Fitting an antibody to a patch of leucines and charges

A surface that mixes oily and charged side chains sets a binder two tasks at once. It has to cover the hydrocarbon closely while finding partners for the polar groups it cuts off from water. The site on this Spirochaetota anti-sigma factor antagonist was such a surface, largely helical, with leucines among lysines and an arginine on a loop.

The target sequence: MKYVLEEGKGSVTIKIEEELLNTQNSEELKTILNELYIKGNRQIEMDLSRVKATNSSGIGKILFFYKKLSEEGGSLKIKAISKDLKETFKLLRLDKLFNL

The starting antibody Fv: VH: EVQLQQSGPELVQPGASVKISCKTSGYDFDDDFMHWVKQSHGKSLEWIGGILVRKGKTSYKQSFKDKATLTVDKSSSTAYMELNSLTSEDSAVYYCATIQDDYWGQGTLVTVSA VL: DILLTQSPAILSVSPGERVSFSCRASQSVIILLHWFQQRINGSPRLLIEYGSRLESGIPSRFSGSGSGTDFTLTINSVESEDIADYYCQQMMQLPVTFGSGTKLEIK

Predicted complex (target, then binder):
Amino acid sequence: MKYVLEEGKGSVTIKIEEELLNTQNSEELKTILNELYIKGNRQIEMDLSRVKATNSSGIGKILFFYKKLSEEGGSLKIKAISKDLKETFKLLRLDKLFNL
Amino acid sequence: EVQLQQSGPELVQPGASVKISCKTSGYDFDDDFMHWVKQSHGKSLEWIGGILVRKGKTSYKQSFKDKATLTVDKSSSTAYMELNSLTSEDSAVYYCATIQDDYWGQGTLVTVSA
Amino acid sequence: DILLTQSPAILSVSPGERVSFSCRASQSVIILLHWFQQRINGSPRLLIEYGSRLESGIPSRFSGSGSGTDFTLTINSVESEDIADYYCQQMMQLPVTFGSGTKLEIK
Repeated sequence: MKYVLEEGKGSVTIKIEEELLNTQNSEELKTILNELYIKGNRQIEMDLSRVKATNSSGIGKILFFYKKLSEEGGSLKIKAISKDLKETFKLLRLDKLFNL
Repeated sequence: EVQLQQSGPELVQPGASVKISCKTSGYDFDDDFMHWVKQSHGKSLEWIGGILVRKGKTSYKQSFKDKATLTVDKSSSTAYMELNSLTSEDSAVYYCATIQDDYWGQGTLVTVSA
Repeated sequence: DILLTQSPAILSVSPGERVSFSCRASQSVIILLHWFQQRINGSPRLLIEYGSRLESGIPSRFSGSGSGTDFTLTINSVESEDIADYYCQQMMQLPVTFGSGTKLEIK
């Protein structure tokens, strides 16, 4: 999976450089998020501006980490999102969850 | 101040069609995903389908694909559901609902007489 | 389809009692489970979203817990206005599905 990490003060941003977040690369996303978590990151931002479509596996990974970080006083935020993916998020009420 | 005002009750014969309206106000209808839900008397809620207003893109529960047709009129901020080939099993209250702010219409009673 | 199993079908309690409603999903919905109240002749009303987030304007005696497959709605001290049917709903995958409901009765 193509991605970029940007470190800020107290947070890290992962930018997904894929147009499709499918079952295979969402497992890679899980691995990357786990590595960030193991390194002590608790404030994670996602840039999904290039992602046009996903499935339940991709959404599941994002939600799992949202819950995991929230339970530990951290956060998973959506920094940017494509118009097409935002429509998918609205379908599942995820826009309200992530304040999109 | 958000309102979903549904059309009034319908008494129809078997084999007929009915078109239920859901007029919205007080929010951005064009940016909405509108759901339709069936509730038969004394029974649970059943999702029929939904329509993404901006693109008119529909999703249906499989059992309703040949029964229901969802449309929108953006100029009047109104969603519609048409039910065709009505039988007594279609007698129910039908709701329109938004997901994002959890607003529901008052329901439309459809009664299919023998 | 994700099946939501609610239990019990009927809860009969006295005012002031604590009551819990169960919803079990046939597969994980993570946190995409929502609770609704429906009073007689009323439309459904959202109480709890994402398993535990109390909707604005809902009394604090309502709470939700759980994630994955097992979820609980709790009323800490039941009031007479709480007489209603209660439904869980999942939005993890289409079709959207609801539980069969639990009817709350006050003795």

HC and LC mark the antibody's heavy and light chains, each numbered sequentially. All structures here were computer models of the target with its binder, and the binding outcomes were predicted from them rather than measured. Each mutant was built on the baseline, the best design so far, and compared with it.

The first mutant paired LC H34L with LC L94V. The histidine had rested against target R93, and the leucine against target L91. By the model, this mutant was less likely to bind, and it was dropped. LC L34 still met R93, but the shorter valine had no steady contact, and HC D31 lost a backbone hydrogen bond to target K90. Reduced reach may have mattered, though so may the loss of a polar ring beside the arginine.

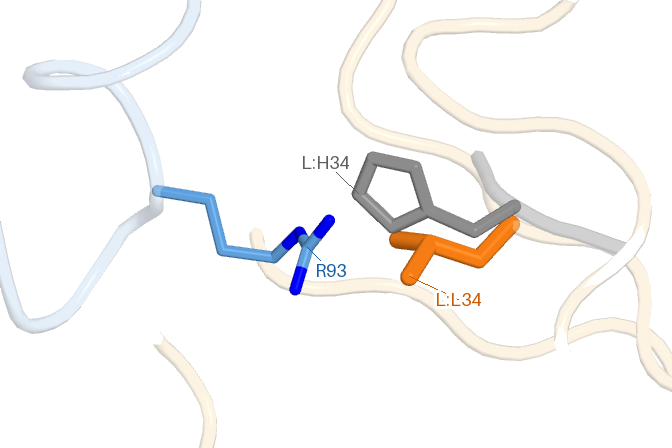
LC H34L beside target R93, with the old side chain in gray, the new one in orange and the target in blue. Each close-up shows one of several predicted models, with close polar atoms joined by dashes; a bond that most other predictions lack is treated as absent in the text.

Next came HC R54K and HC I99V. The arginine had sat near the like charge of target K83, while the isoleucine lay against target R93 and hydrogen-bonded to it through the backbone. Predicted binding hardly moved, so the baseline stayed. The lysine made no lasting contact and the valine only grazed target K90, L91 and R93. Relief from repulsion may have offset the lost grip.

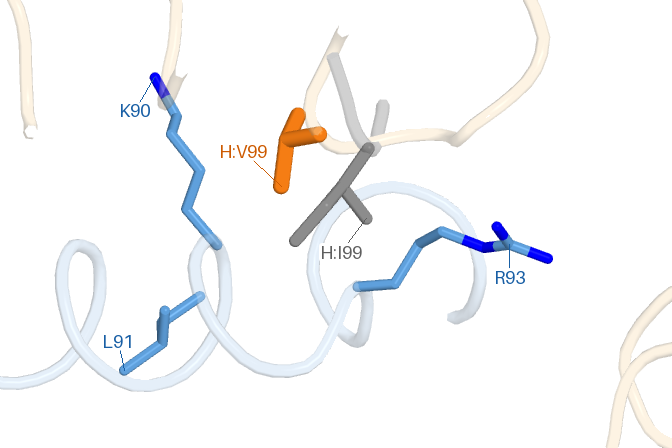
HC I99V with target K90, L91 and R93.

LC Y50R replaced a CDR-L2 tyrosine that lay on target R93 and L97 and hydrogen-bonded to the backbone of both. The substitution was expected to hurt and was discarded. The model found no reliable pose. Plausibly, a flexible cation near target R93 and K96 was a poor substitute for a ring carrying a hydroxyl.

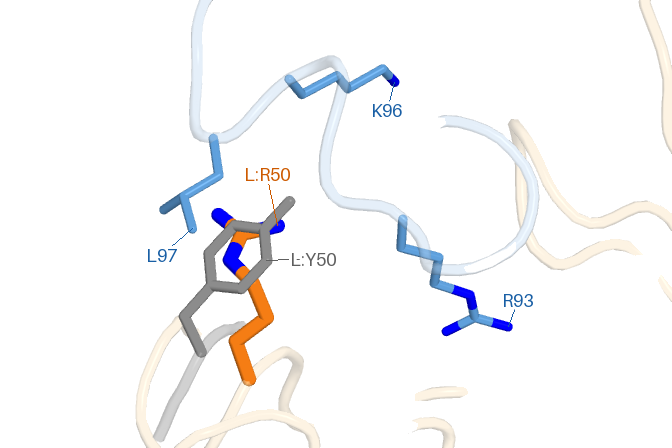
LC Y50R with target R93, K96 and L97.

HC D32H was tried with LC M92F. The aspartate had no steady contact, and the CDR-L3 methionine only brushed target S56, I59, G60, L63 and L92. This pair was more likely to bind, by the model, and became the baseline. The phenylalanine settled onto S56, I59, G60 and L63, while the histidine remained out of steady contact. HC Q100 gained a backbone hydrogen bond to target R93 as HC I99 stopped leaning on it. A flat ring suits the helix surface left open by a glycine, although neither substitution was tested alone.

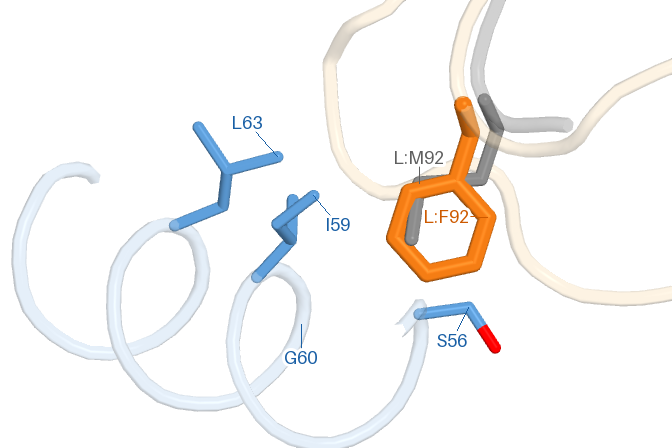
LC M92F with target S56, I59, G60 and L63.

Next door, LC M91T changed a methionine that pressed on target L92 and R93. The model expected it to help greatly, and it was carried forward. Threonine kept both contacts and added a hydrogen bond to the L92 backbone. Three more links to the target appeared: hydrogen bonds from HC Q100 to D95 and LC Q89 to R93, and a salt bridge from HC D102 to K96. The small polar side chain probably satisfied the backbone while letting its neighbors move closer.

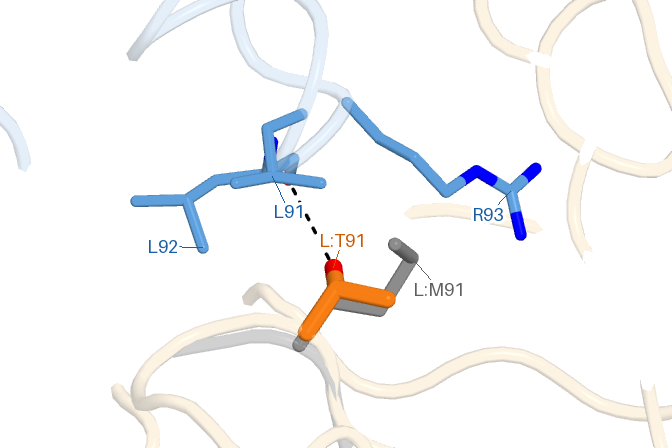
LC M91T with target L91, L92 and R93.

Another mutant combined HC K55T and LC I31K. The original lysine formed a salt bridge with target E87 but also sat near K83, and the CDR-L1 isoleucine nestled against target Y66, K67 and L97. Binding became far less likely in the model, and both were rejected. No trustworthy pose emerged. Placing a positive charge on an oily patch beside K67 was a plausible cause, but the two effects could not be separated.

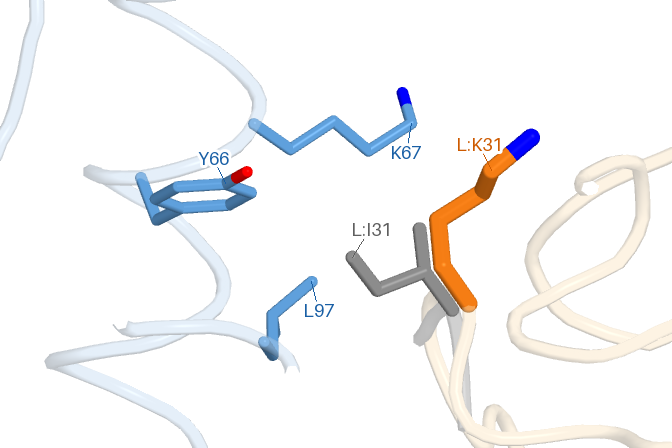
LC I31K with target Y66, K67 and L97.

LC I31W and LC Y50M altered that same isoleucine along with the tyrosine, which now lay on target K96 and L97 and retained its two hydrogen bonds. Together they were expected to hurt badly, leaving the baseline in place. Again the complex could not be modeled with confidence. Tryptophan may have been too bulky, and methionine lacked the tyrosine's ring and hydroxyl.

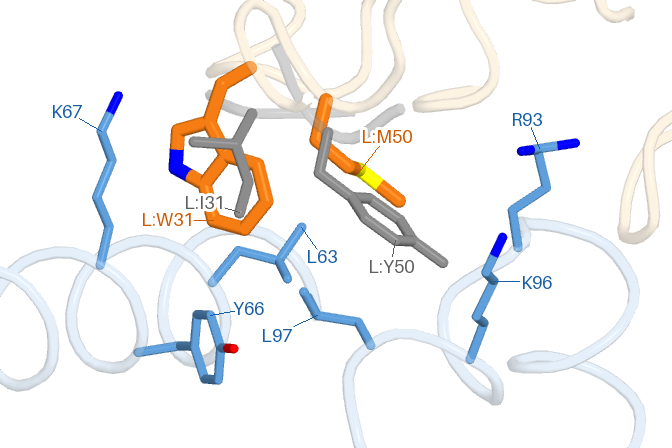
LC I31W and LC Y50M with target L63, Y66, K67, R93, K96 and L97.

In CDR-H2, HC L52R replaced a leucine resting on target E87. The model judged this mutant less likely to bind, and it was set aside. Arginine touched E87 without forming a salt bridge, and LC Q89 lost its hydrogen bond to target R93. The new charge apparently found no partner to justify its presence.

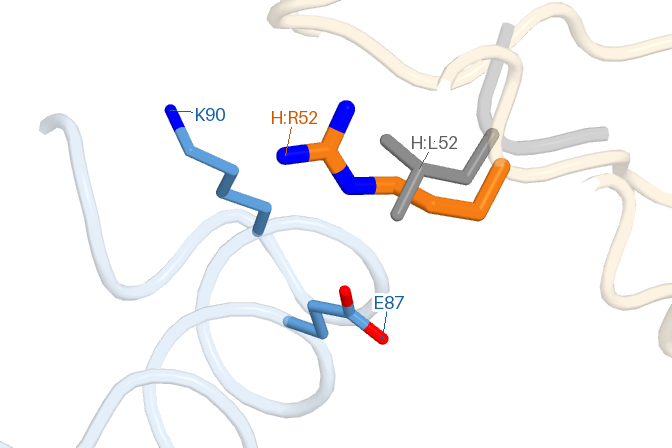
HC L52R with target E87 and K90.

LC Y50N returned to the tyrosine that hydrogen-bonded to the backbone of target R93 and L97. On its own, it was expected to hurt severely and was not kept. Asparagine touched only L97 and made neither bond, and HC Q100 lost its backbone bond to R93. With the arginine and methionine variants, this suggested that the position needed tyrosine's particular shape and reach.

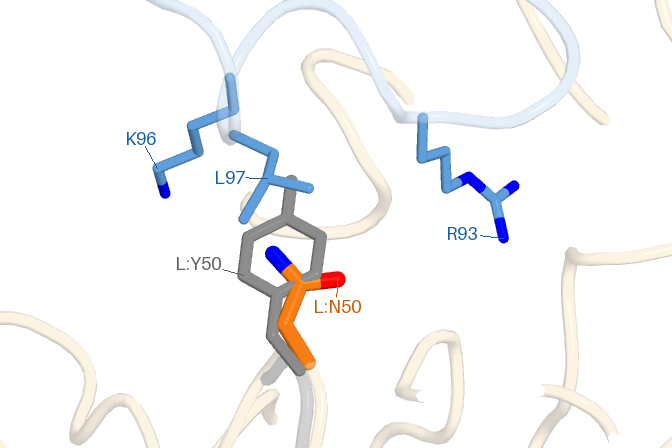
LC Y50N with target R93, K96 and L97.

HC K55S came with LC L32M. The lysine still bridged to target E87 near K83, and the leucine contacted target L63 and L94. The model made this mutant more likely to bind, so it became the baseline. Serine barely reached E87, while methionine kept both leucine contacts and extended to target R93. LC Y50 regained contact with R93 as LC T91 lost it, and hydrogen bonds formed from HC Q100 to the target K90 backbone and from LC Q93 to target S56. A more adaptable side chain, less repulsion from K83, or both could explain the gain.

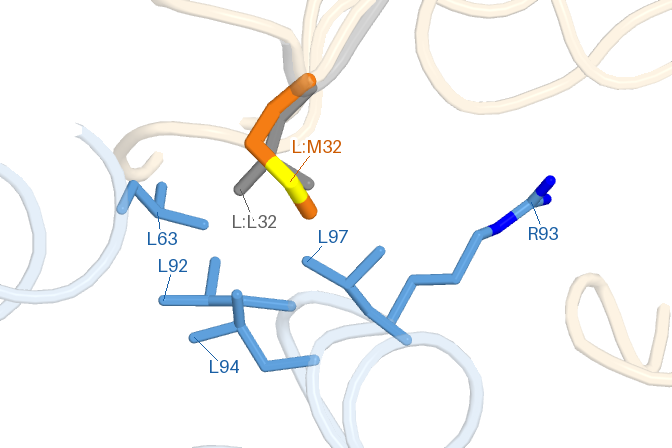
LC L32M with target L63, L92, R93, L94 and L97.

HC H35Y and LC E55Q replaced a histidine that skimmed target L91 and a glutamate salt-bridged to target K96. The prediction was essentially unchanged, and neither was retained. Tyrosine hydrogen-bonded to the L91 backbone, while glutamine scarcely touched K96. One polar interaction may simply have replaced another.

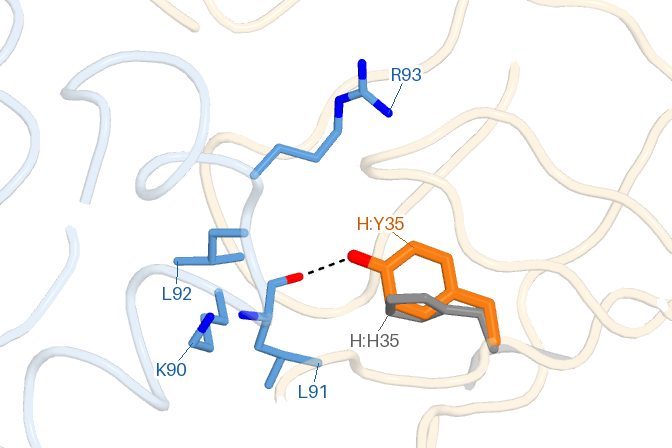
HC H35Y with target K90, L91, L92 and R93.

HC K57R and HC D101F changed a lysine just within reach of target E87 and an aspartate with no steady contact. The pair was expected neither to help nor to hurt, and the baseline held. Arginine bridged to E87 and hydrogen-bonded to target T88 and the D84 backbone, while phenylalanine grazed target R93. LC T91 returned to R93, but LC Y50 no longer lay against it and HC Q100 lost its bond to target K90. Those losses perhaps canceled the gains.

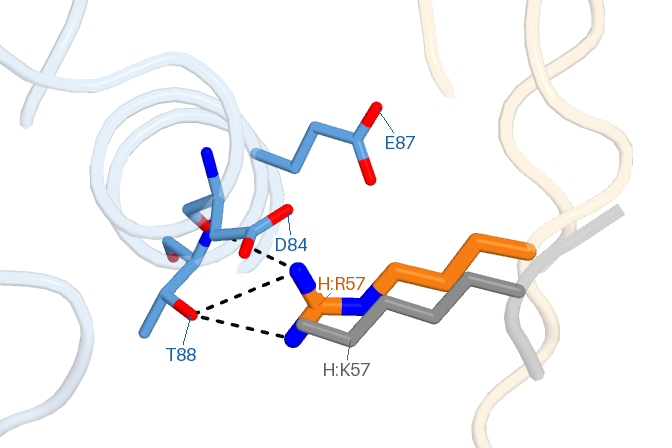
HC K57R with target D84, E87 and T88.

HC K57R was also paired with LC I30Y, replacing an isoleucine on target G60 and L63. Modeled binding stayed level, so the mutant was passed over. Arginine again bridged to target E87 and tyrosine added target F64 to its contacts, but LC Q93 lost its bond to target S56. The extra contacts, possibly too exposed to water, brought no net benefit.

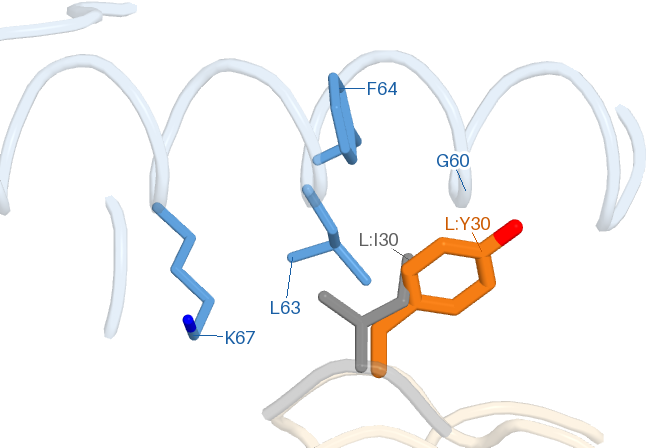
LC I30Y with target G60, L63, F64 and K67.

LC I30Y then accompanied LC E55I, changing the contact with target G60 and L63 and the glutamate paired with target K96. This mutant was about as likely to bind, by the model, and was not adopted. Tyrosine again reached target F64, while the new isoleucine hardly met K96. LC T91 replaced LC Y50 against target R93, and HC Q100 lost its bond to target K90. The K96 bridge had now been removed twice without a net penalty, though other substitutions could have compensated.

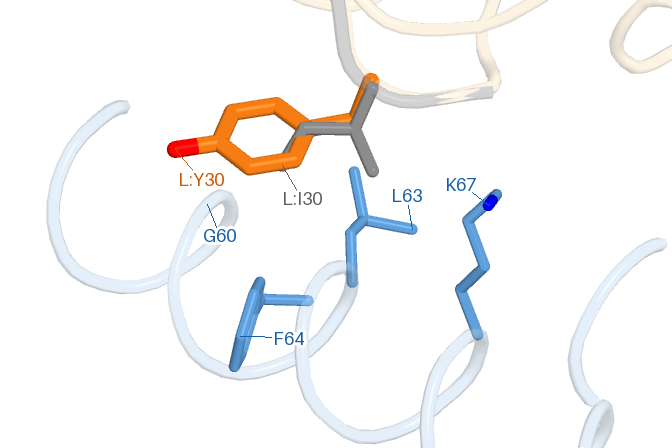
LC I30Y among target G60, L63, F64 and K67.

LC V96I enlarged a CDR-L3 valine that had no steady contact. It made little predicted difference and was left out. Isoleucine only just reached target L91, probably too lightly to matter.

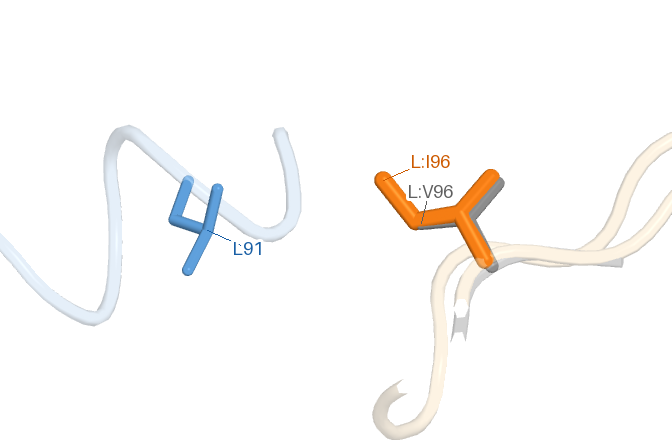
LC V96I beside target L91.

The best design overall carried HC D32H and K55S with LC L32M, M91T and M92F. By the model, it was far more likely to bind than the starting antibody, and its interface was predicted with confidence.

The final sequences: VH: EVQLQQSGPELVQPGASVKISCKTSGYDFDDHFMHWVKQSHGKSLEWIGGILVRSGKTSYKQSFKDKATLTVDKSSSTAYMELNSLTSEDSAVYYCATIQDDYWGQGTLVTVSA VL: DILLTQSPAILSVSPGERVSFSCRASQSVIIMLHWFQQRINGSPRLLIEYGSRLESGIPSRFSGSGSGTDFTLTINSVESEDIADYYCQQTFQLPVTFGSGTKLEIK

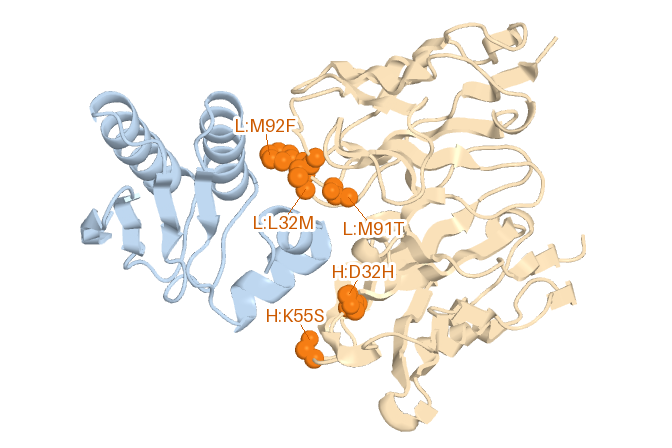
The final complex, with the target in pale blue, the binder in pale orange and side chains that differed from the start as orange spheres.

The predictions favored a binder that covered the target's oily surface and hydrogen-bonded to the backbone around R93. The clearest preferences were tyrosine at LC 50, reaching the R93 and L97 backbone, and a small hydroxyl-bearing threonine at LC 91, reaching that of L92. With less certain individual credit, they favored an aromatic ring at LC 92 over target I59, G60 and L63, and medium-sized hydrophobic residues at LC 31, 32 and 94. Acidic HC D31 and LC E49 partnered target K90, R93 and K96 throughout the comparison of start and finish.

The changes to avoid, by the model, were replacing LC Y50, putting arginine at HC 52 and, more tentatively, adding charge or bulk at LC 31. Extra salt bridges to target E87 and wider coverage of F64 offered no predicted net gain.